Researcher: The target is the gp53-like C-terminal domain-containing protein from Blautia, a putative tail fiber protein, possibly just one domain of it: MAIQTGRVTITPKPNEPTMKKVTFPKPFKSQPGVVMTVISSVPGTNVLGIGTSNNTKDGFEAYVTRINDTETIMVWVAIGPM

The starting nanobody, numbered sequentially along its chain, is: QVQLQESGGGLVQPGGSLRLSCAASGSTIIDYFLGWYRQPPGKQREWVATITTDDNELYADSVKGRFAISRDNAKNTVYLQMNDLKPEDTAVYYCNAQESDERSWGQGTQVTVSS

Co-folded model of the target and the binder:
């Protein structure tokens, strides 16, 4: 099992989900597990939700819903076979 | 580039139902977050629902339990089933496709809920 990590920055559209594709620095051999959380300077009070979608060996899609358009930085960790 | 075409709008009585369709061309929808938005008369366009690439469904509070978003990847089409329609649901409904910072929009279809 290998670990890859990174950050994704999204400028949200207020009150709707905003998505951004993330590509892993190295592809896994198969679908990894991915966890993600917010690390931006104004994290919890205006973030309605975060999630990931379409986790494949090559990447995933991060999304956030926020009540404003404040730039949101999230850190992710992916774990899978290489 | 994905092109989007809405259909299925019309006039309906309160409590009625409509199903909106959004046919996509130019690209497959499989890699997009797909959504429905609406613009009520004299108001700003507002988000209604999104279906993610993993088929997770997200809804605005005002439509939860009444509206259902779905997609058919084989037909390259996204749908909005609207039940228990109310006069405040009157709006032009727009289909949207989102891939990273890019958004594509349809032309809109009018839904009018009137007694």
């Amino acid at each position: 099992m290998a670990i890859q990590t990174g950050r994704v920055t999204i400028t949200p559209k207020p009150n709707e989900p905003t998505m951004k594709k993330v590509t892993f620095p190295k592809p896994f051999k198969s679908q990894p597990g991915v966890v993600m959380t917010v690390i931006s300077s104004v994290p919890g009070t205006n973030v309605l939700g975060i999630g990931t979608s379409n986790n494949t060996k090559d990447g995933f899609e991060a999304y956030v819903t926020r009540i404003n358009d404040t730039e949101t930085i999230m850190v992710w960790v992916a774990i899978g076979p290489m | 580039q994905v092109q989007l075409q809405e259909s299925g709008g019309g006039l309906v009585q309160p409590g009625g139902s409509l199903r909106l369709s959004c046919a996509a061309s130019g690209s497959t929808i499989i890699d997009y977050f797909l959504g429905w938005y609406r613009q009520p008369p004299g108001k700003q366009r507002e988000w209604v629902a999104t279906i993610t690439t993993d088929d997770n469904e997200l809804y605005a509070d005002s439509v939860k339990g009444r509206f259902a978003i779905s997609r058919d990847n084989a037909k390259n089409t996204v749908y909005l089933q609207m039940n228990d329609l109310k006069p405040e649901d009157t709006a032009v409904y727009y289909c949207n496709a989102q891939e990273s910072d890019e958004r594509s929009w349809g032309q809109g279809t009018q839904v009018t809920v009137s007694s």

How does it sit?

Modeller: All structures and binding changes here are computed from predicted interfaces, not measured. The nanobody's CDR3 runs along target residues P17 to K21 and reaches K13 and E16. Its CDR1 and CDR2 cover target M19, S53, E61 and Y63, while its framework residues Y37 and W47 lie against target E16.

Researcher: What does F33W/D54N/D101Q do? F33 rests on target M19, S53 and Y63, D54 hydrogen-bonds to target S53 and N54, and D101 grazes target M19.

Modeller: It is expected to leave affinity about unchanged, so the parent sequence stays. W33 bonds to target E61 and Q101 gains contacts along the target, but position 54 loses its hydrogen bonds. Gains and losses may cancel.

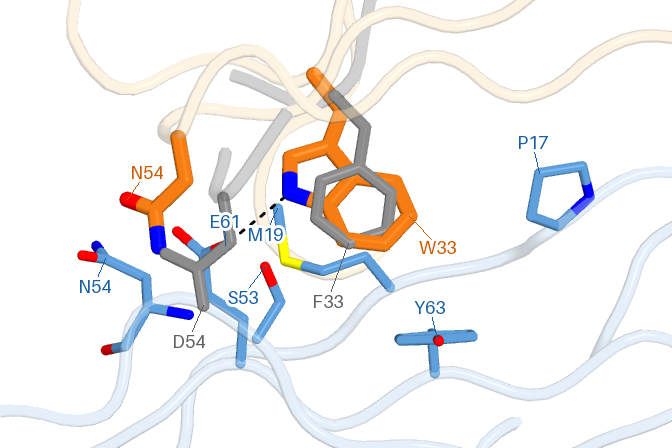
F33W and D54N near target S53, N54, E61 and Y63, with old side chains gray, new ones orange and target residues blue. Throughout, dashed lines are the polar contacts of just the one model drawn; the discussion ignores those that don't recur across predictions.

Researcher: And T50Y/S100D? T50 touches target P17, and S100 bonds to the backbone of target K21.

Modeller: Binding is predicted to diminish sharply. No reliable pose emerges, so contacts cannot explain why.

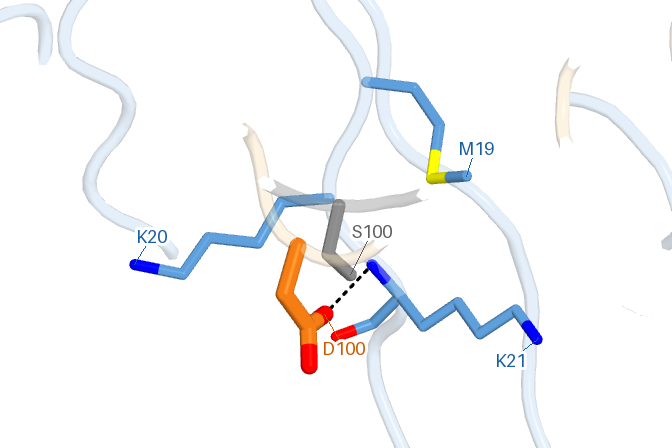
S100D beside target M19, K20 and K21.

Researcher: D31L/T50N changes the same threonine, plus an aspartate that skims target M19, K21, N54 and E61.

Modeller: That is expected to reduce affinity greatly. The placement is uncertain, and neither substitution can be singled out.

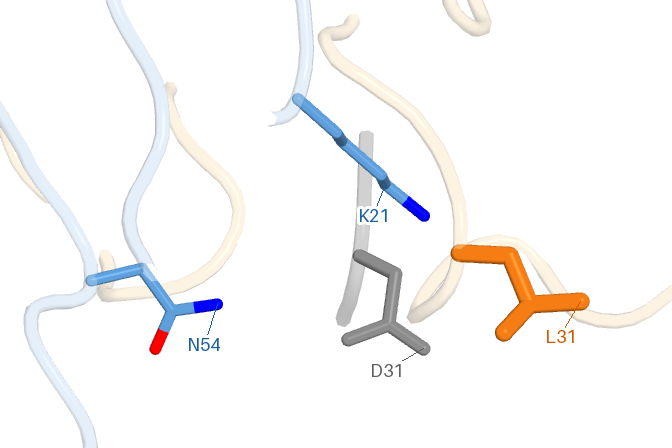
D31L near target K21 and N54.

Researcher: What about D31W/Q98L? Q98 lies against target T18 and M19 and bonds to the target backbone at P17 and M19.

Modeller: It is predicted to diminish binding severely, with no dependable pose. Leucine's side chain cannot hydrogen-bond, which may contribute.

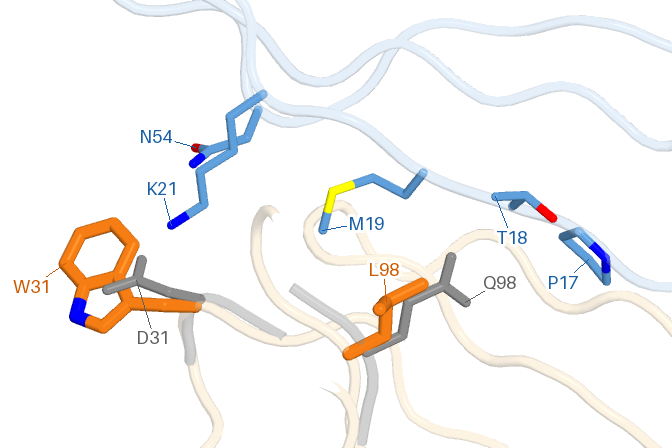
Q98L and D31W overlaid on the parent's pose, near target P17, T18, M19 and K21.

Researcher: Take D54N/R103N. R103 touches target K13, forms a salt bridge with E16 and bonds to T18.

Modeller: This variant is expected to reduce affinity steeply, and its pose is unresolved. Short, neutral asparagine probably cannot replace arginine's reach and charge.

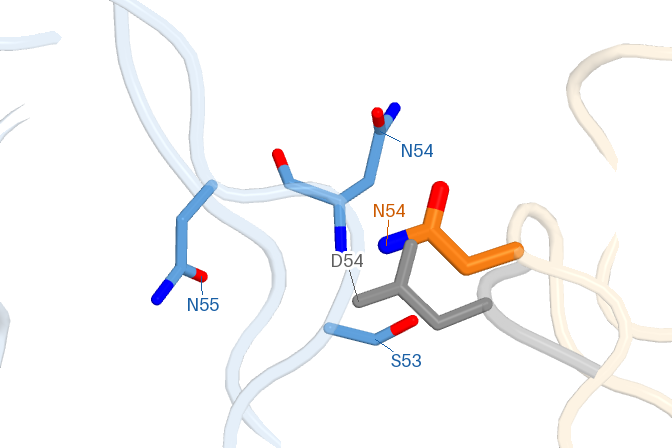
D54N beside target S53, N54 and N55.

Researcher: How does L58M/D101Q fare? L58 sits on target P17 and Y63, while D101 only brushes target M19.

Modeller: It is predicted to boost binding and becomes the parent sequence. M58 keeps both contacts. Q101 nestles against target I10, T18 and K20, bonds to the T11 backbone, and pairs backbone to backbone with M19. Glutamine's extra length plausibly helps, though methionine may share the credit.

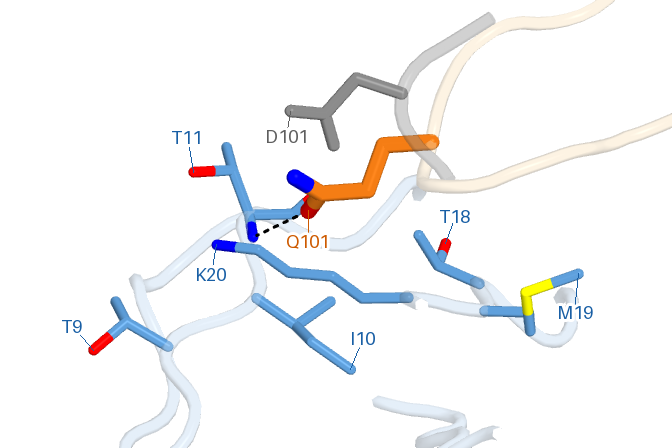
D101Q among target I10, T11, T18, M19 and K20.

Researcher: On that parent, consider F33W/T50Y/N56Q. F33 covers target M19, S53 and Y63, T50 meets target P17, and N56 has no lasting contact.

Modeller: Together they are expected to enhance affinity, and all three carry forward. W33 keeps target M19 and Y63 and bonds to E61, presumably through the ring NH that phenylalanine lacks. Y50 rests on target P17, a suitable surface for an aromatic ring, while Q56 hardly engages. No substitution is isolated here.

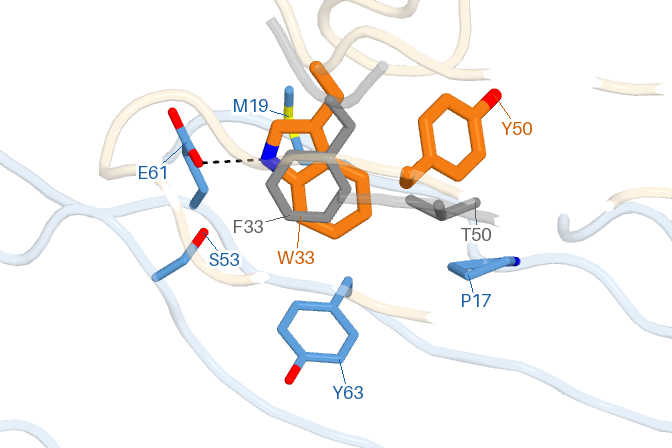
F33W and T50Y near target P17, M19, E61 and Y63.

Researcher: What of D31Y/D54N? D31's backbone now bonds to target K21. D54 touches target S53 and N54, bonds to the latter's backbone, and sits near the like-charged E61.

Modeller: The pair is predicted to diminish binding greatly. Y31 keeps its backbone bond, and the binder's N54 bonds to target S53 instead of target N54. Removing the charge repulsion apparently isn't enough, but the contacts don't explain so large a loss.

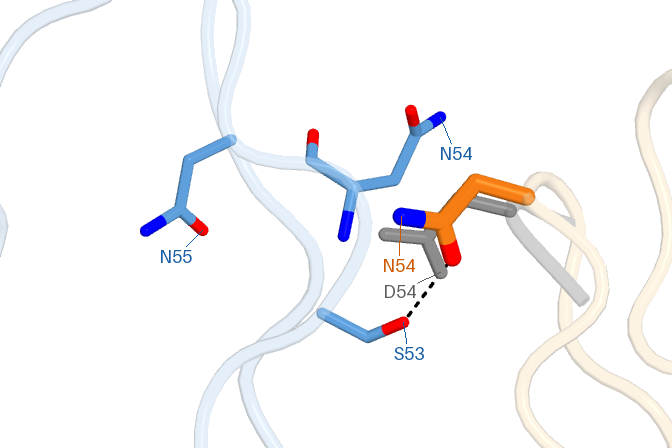
D54N alongside target S53, N54 and N55.

Researcher: And T53D/S100P? T53 bonds to target N54 and E61, while S100 touches target K20 and bonds to the K21 backbone.

Modeller: This is expected to reduce affinity drastically, leaving no trustworthy pose. Aspartate might repel target E61, and proline restricts the backbone and lacks its NH donor.

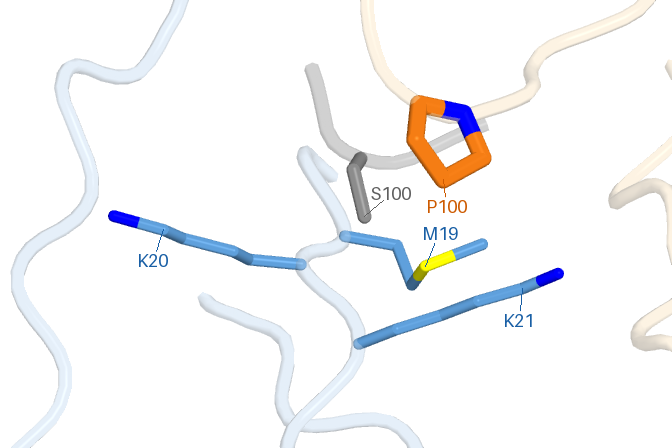
S100P overlaid on the parent's pose, beside target M19, K20 and K21.

Researcher: Y50H/R103T alters the tyrosine on target P17 and the arginine spanning target K13, E16, P17 and T18.

Modeller: It is predicted to diminish binding substantially. H50 still meets target P17, but T103 merely grazes K13, and the binder's Q98 loses contacts with target P17, T18 and M19. Arginine may help hold that part of CDR3 in place.

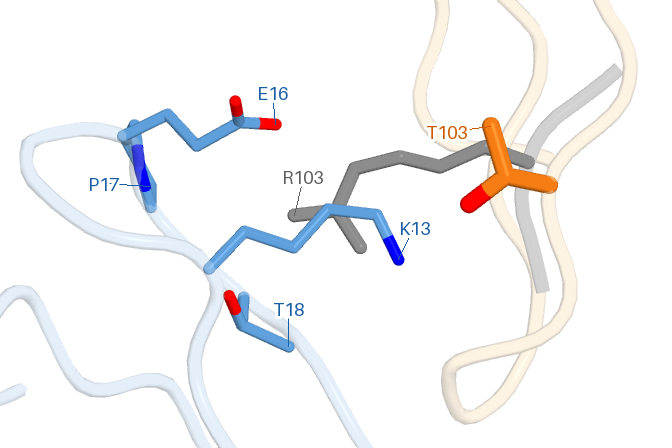
R103T near target K13, E16, P17 and T18.

Researcher: What happens with T52V/S100T? T52 rests on target S53, and S100 lies by target K20 and K21.

Modeller: These substitutions are expected to reduce affinity considerably. T100 keeps serine's contacts, but V52 almost leaves target S53, and the binder's D54 and Q101 lose some packing. This polar patch may prefer threonine's hydroxyl, though the cause is unclear.

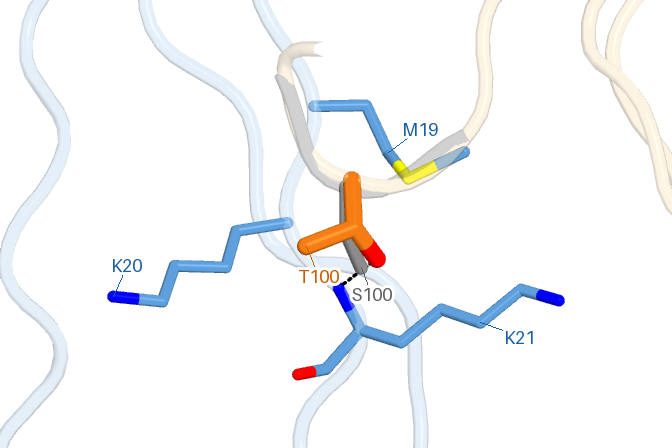
S100T beside target M19, K20 and K21.

Researcher: And T53Y/D54Y/R103K? The first two residues face target S53, N54 and E61, and the arginine pairs with target E16.

Modeller: Binding is predicted to diminish heavily, without a settled pose. Two large rings may crowd the site, and lysine keeps the charge but has less hydrogen-bonding capacity.

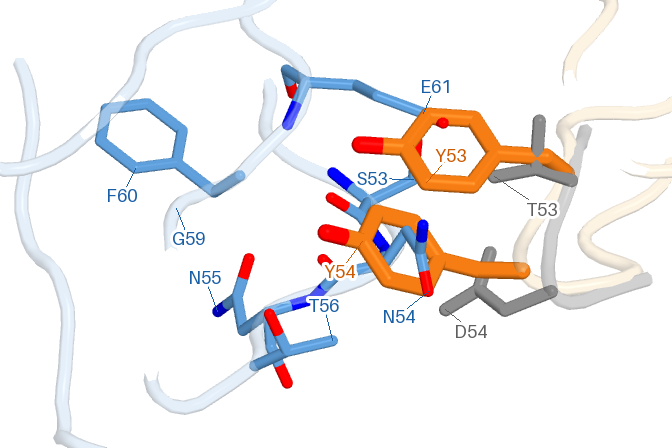
T53Y and D54Y overlaid on the parent's pose, near target S53, N54 and E61.

Researcher: How about Y50F/R103Q, at the same target P17 and E16 contacts?

Modeller: It is expected to reduce affinity sharply. F50 stays on target P17, while Q103 retains only K13. The binder's Q98 loses the same contacts as with Y50H/R103T, which points toward the missing arginine, although position 50 changes both times.

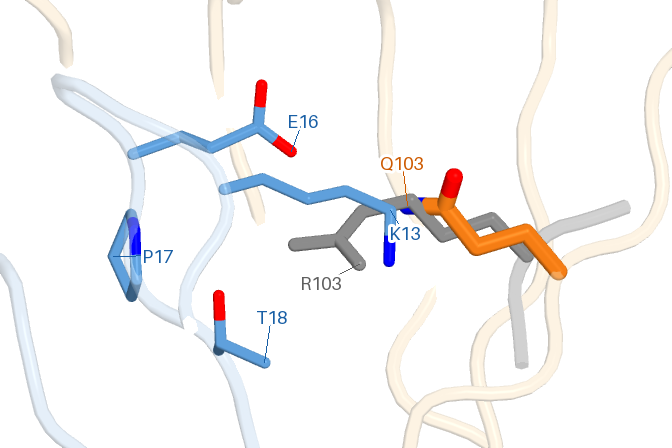
R103Q near target K13, E16, P17 and T18.

Researcher: What about D55S/S100D? D55 has no persistent contact, and S100 touches target K20 and bonds to the K21 backbone.

Modeller: This variant is predicted to boost binding and becomes the parent sequence. S55 stays unengaged, while D100 keeps the bond and now lies against target K21. An acid may suit the neighbouring lysines, though no salt bridge appears. S100D also features in a large predicted loss, so context seems to matter.

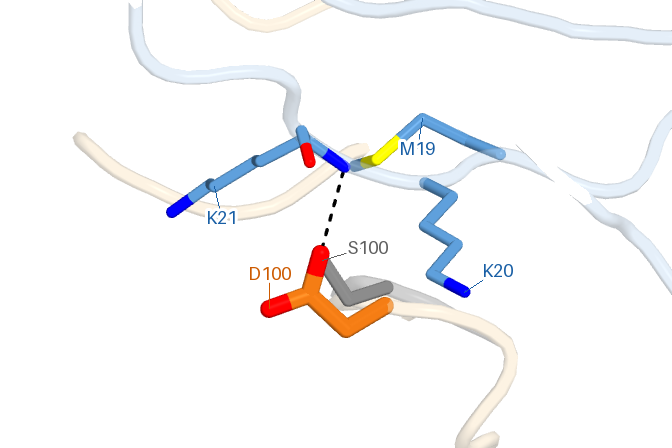
S100D alongside target M19, K20 and K21.

Researcher: Now take D54N/Q101D. D54 bonds to the target N54 backbone, and Q101 fits against target I10, T18 and K20.

Modeller: That is expected to reduce affinity greatly. The binder's N54 again switches its bond to target S53. D101 keeps the bonds to target T11 and M19 but loses the packing, probably because it is shorter.

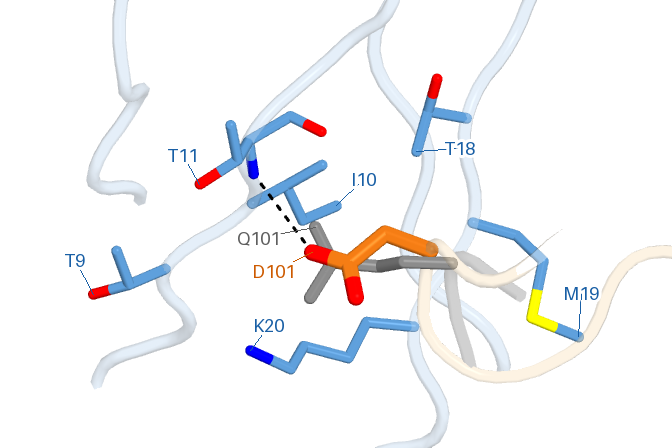
Q101D among target I10, T11, T18, M19 and K20.

Researcher: Q56L/Q101D changes that glutamine along with one that skims target T52, S53 and N54. What follows?

Modeller: It is predicted to diminish binding severely. L56 makes only glancing contact. D101 gains a salt bridge with target K20, which apparently cannot offset the lost packing and T11 bond.

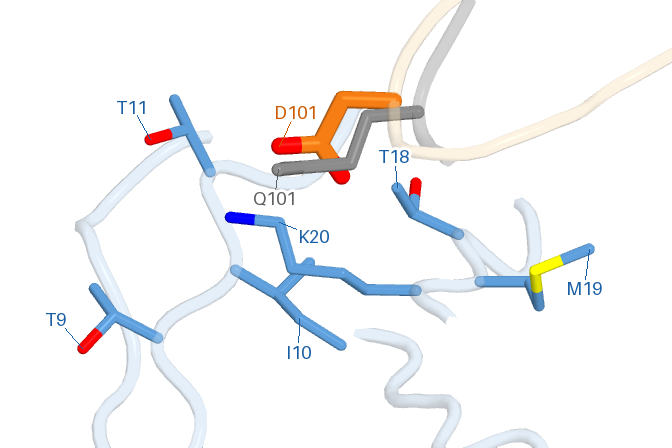
Q101D near target I10, T11, T18 and K20.

Researcher: And E99I/Q101D, where E99 forms a salt bridge with target K21?

Modeller: It is expected to reduce affinity, though less steeply. I99 still touches target K21, and the binder's D31 takes over the salt bridge. D101 bridges to target K20 and keeps T11 and T18, but loses I10, as in both other Q101D variants. The retained contacts may cushion the loss.

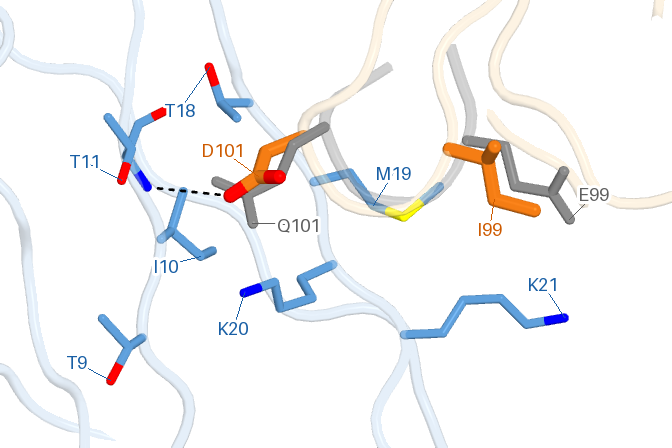
Q101D and E99I near target I10, T18, K20 and K21.

Researcher: What does D31S/M58Y do? D31's backbone bonds to target K21, and M58 spans target P17 and Y63.

Modeller: Binding is predicted to diminish greatly. S31 keeps the backbone bond. Y58 bonds to target Y63 but leaves P17, suggesting that a flexible chain covers both better, though losing the charge at 31 could also matter.

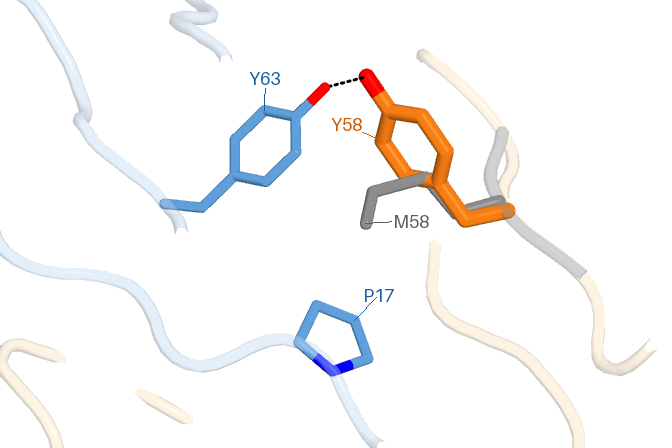
M58Y near target P17 and Y63.

Researcher: And M58V/D100Y, replacing that methionine and the aspartate against target K21?

Modeller: This is expected to reduce affinity substantially. V58 seems too short to hold any contact. Y100 moves onto target I10, T18 and K20, while the binder's D31 and E99 lose contacts with target K21, suggesting a shifted CDR3.

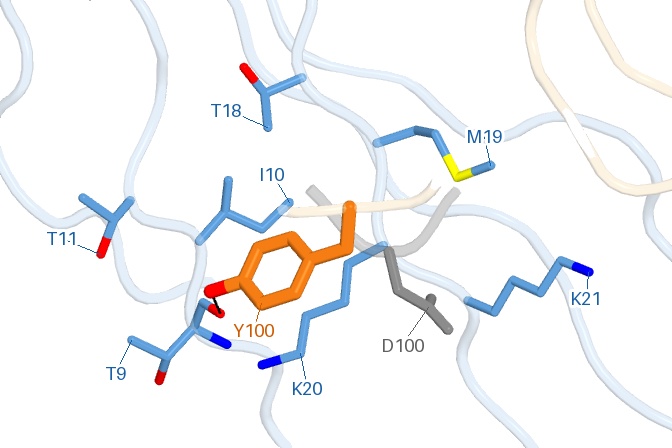
D100Y among target I10, T18, M19, K20 and K21.

Researcher: Which design comes out best?

Modeller: F33W/T50Y/D55S/N56Q/L58M/S100D/D101Q, which is expected to enhance affinity greatly over the start and has a confidently predicted interface: QVQLQESGGGLVQPGGSLRLSCAASGSTIIDYWLGWYRQPPGKQREWVAYITTDSQEMYADSVKGRFAISRDNAKNTVYLQMNDLKPEDTAVYYCNAQEDQERSWGQGTQVTVSS

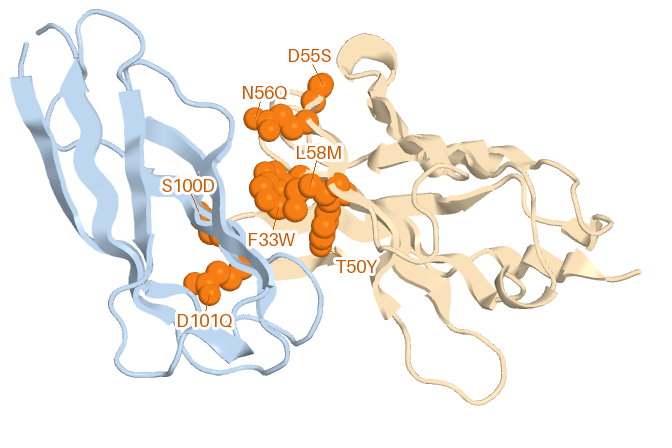
The final complex, with the target pale blue, the binder pale orange and side chains that differ from the start as orange spheres.

Researcher: What does this target want from a binder?

Modeller: The predictions favor a CDR3 that follows the target backbone from P17 to K21, with glutamine at binder positions 98 and 101, acids at 99 and 100 near target K21, and arginine at 103 for target E16. They favor binder W33, Y50 and M58 over the patch formed by target P17, M19 and Y63, with framework Y37 and W47 against target E16. Small polar side chains at binder positions 52 to 54 suit target S53, N54 and E61.

They disfavor replacing the binder's R103 or D31, shortening its Q101, putting valine or tyrosine at 58, and bringing bulky rings into 53 and 54. Every variant combines substitutions, so these individual preferences remain inferences.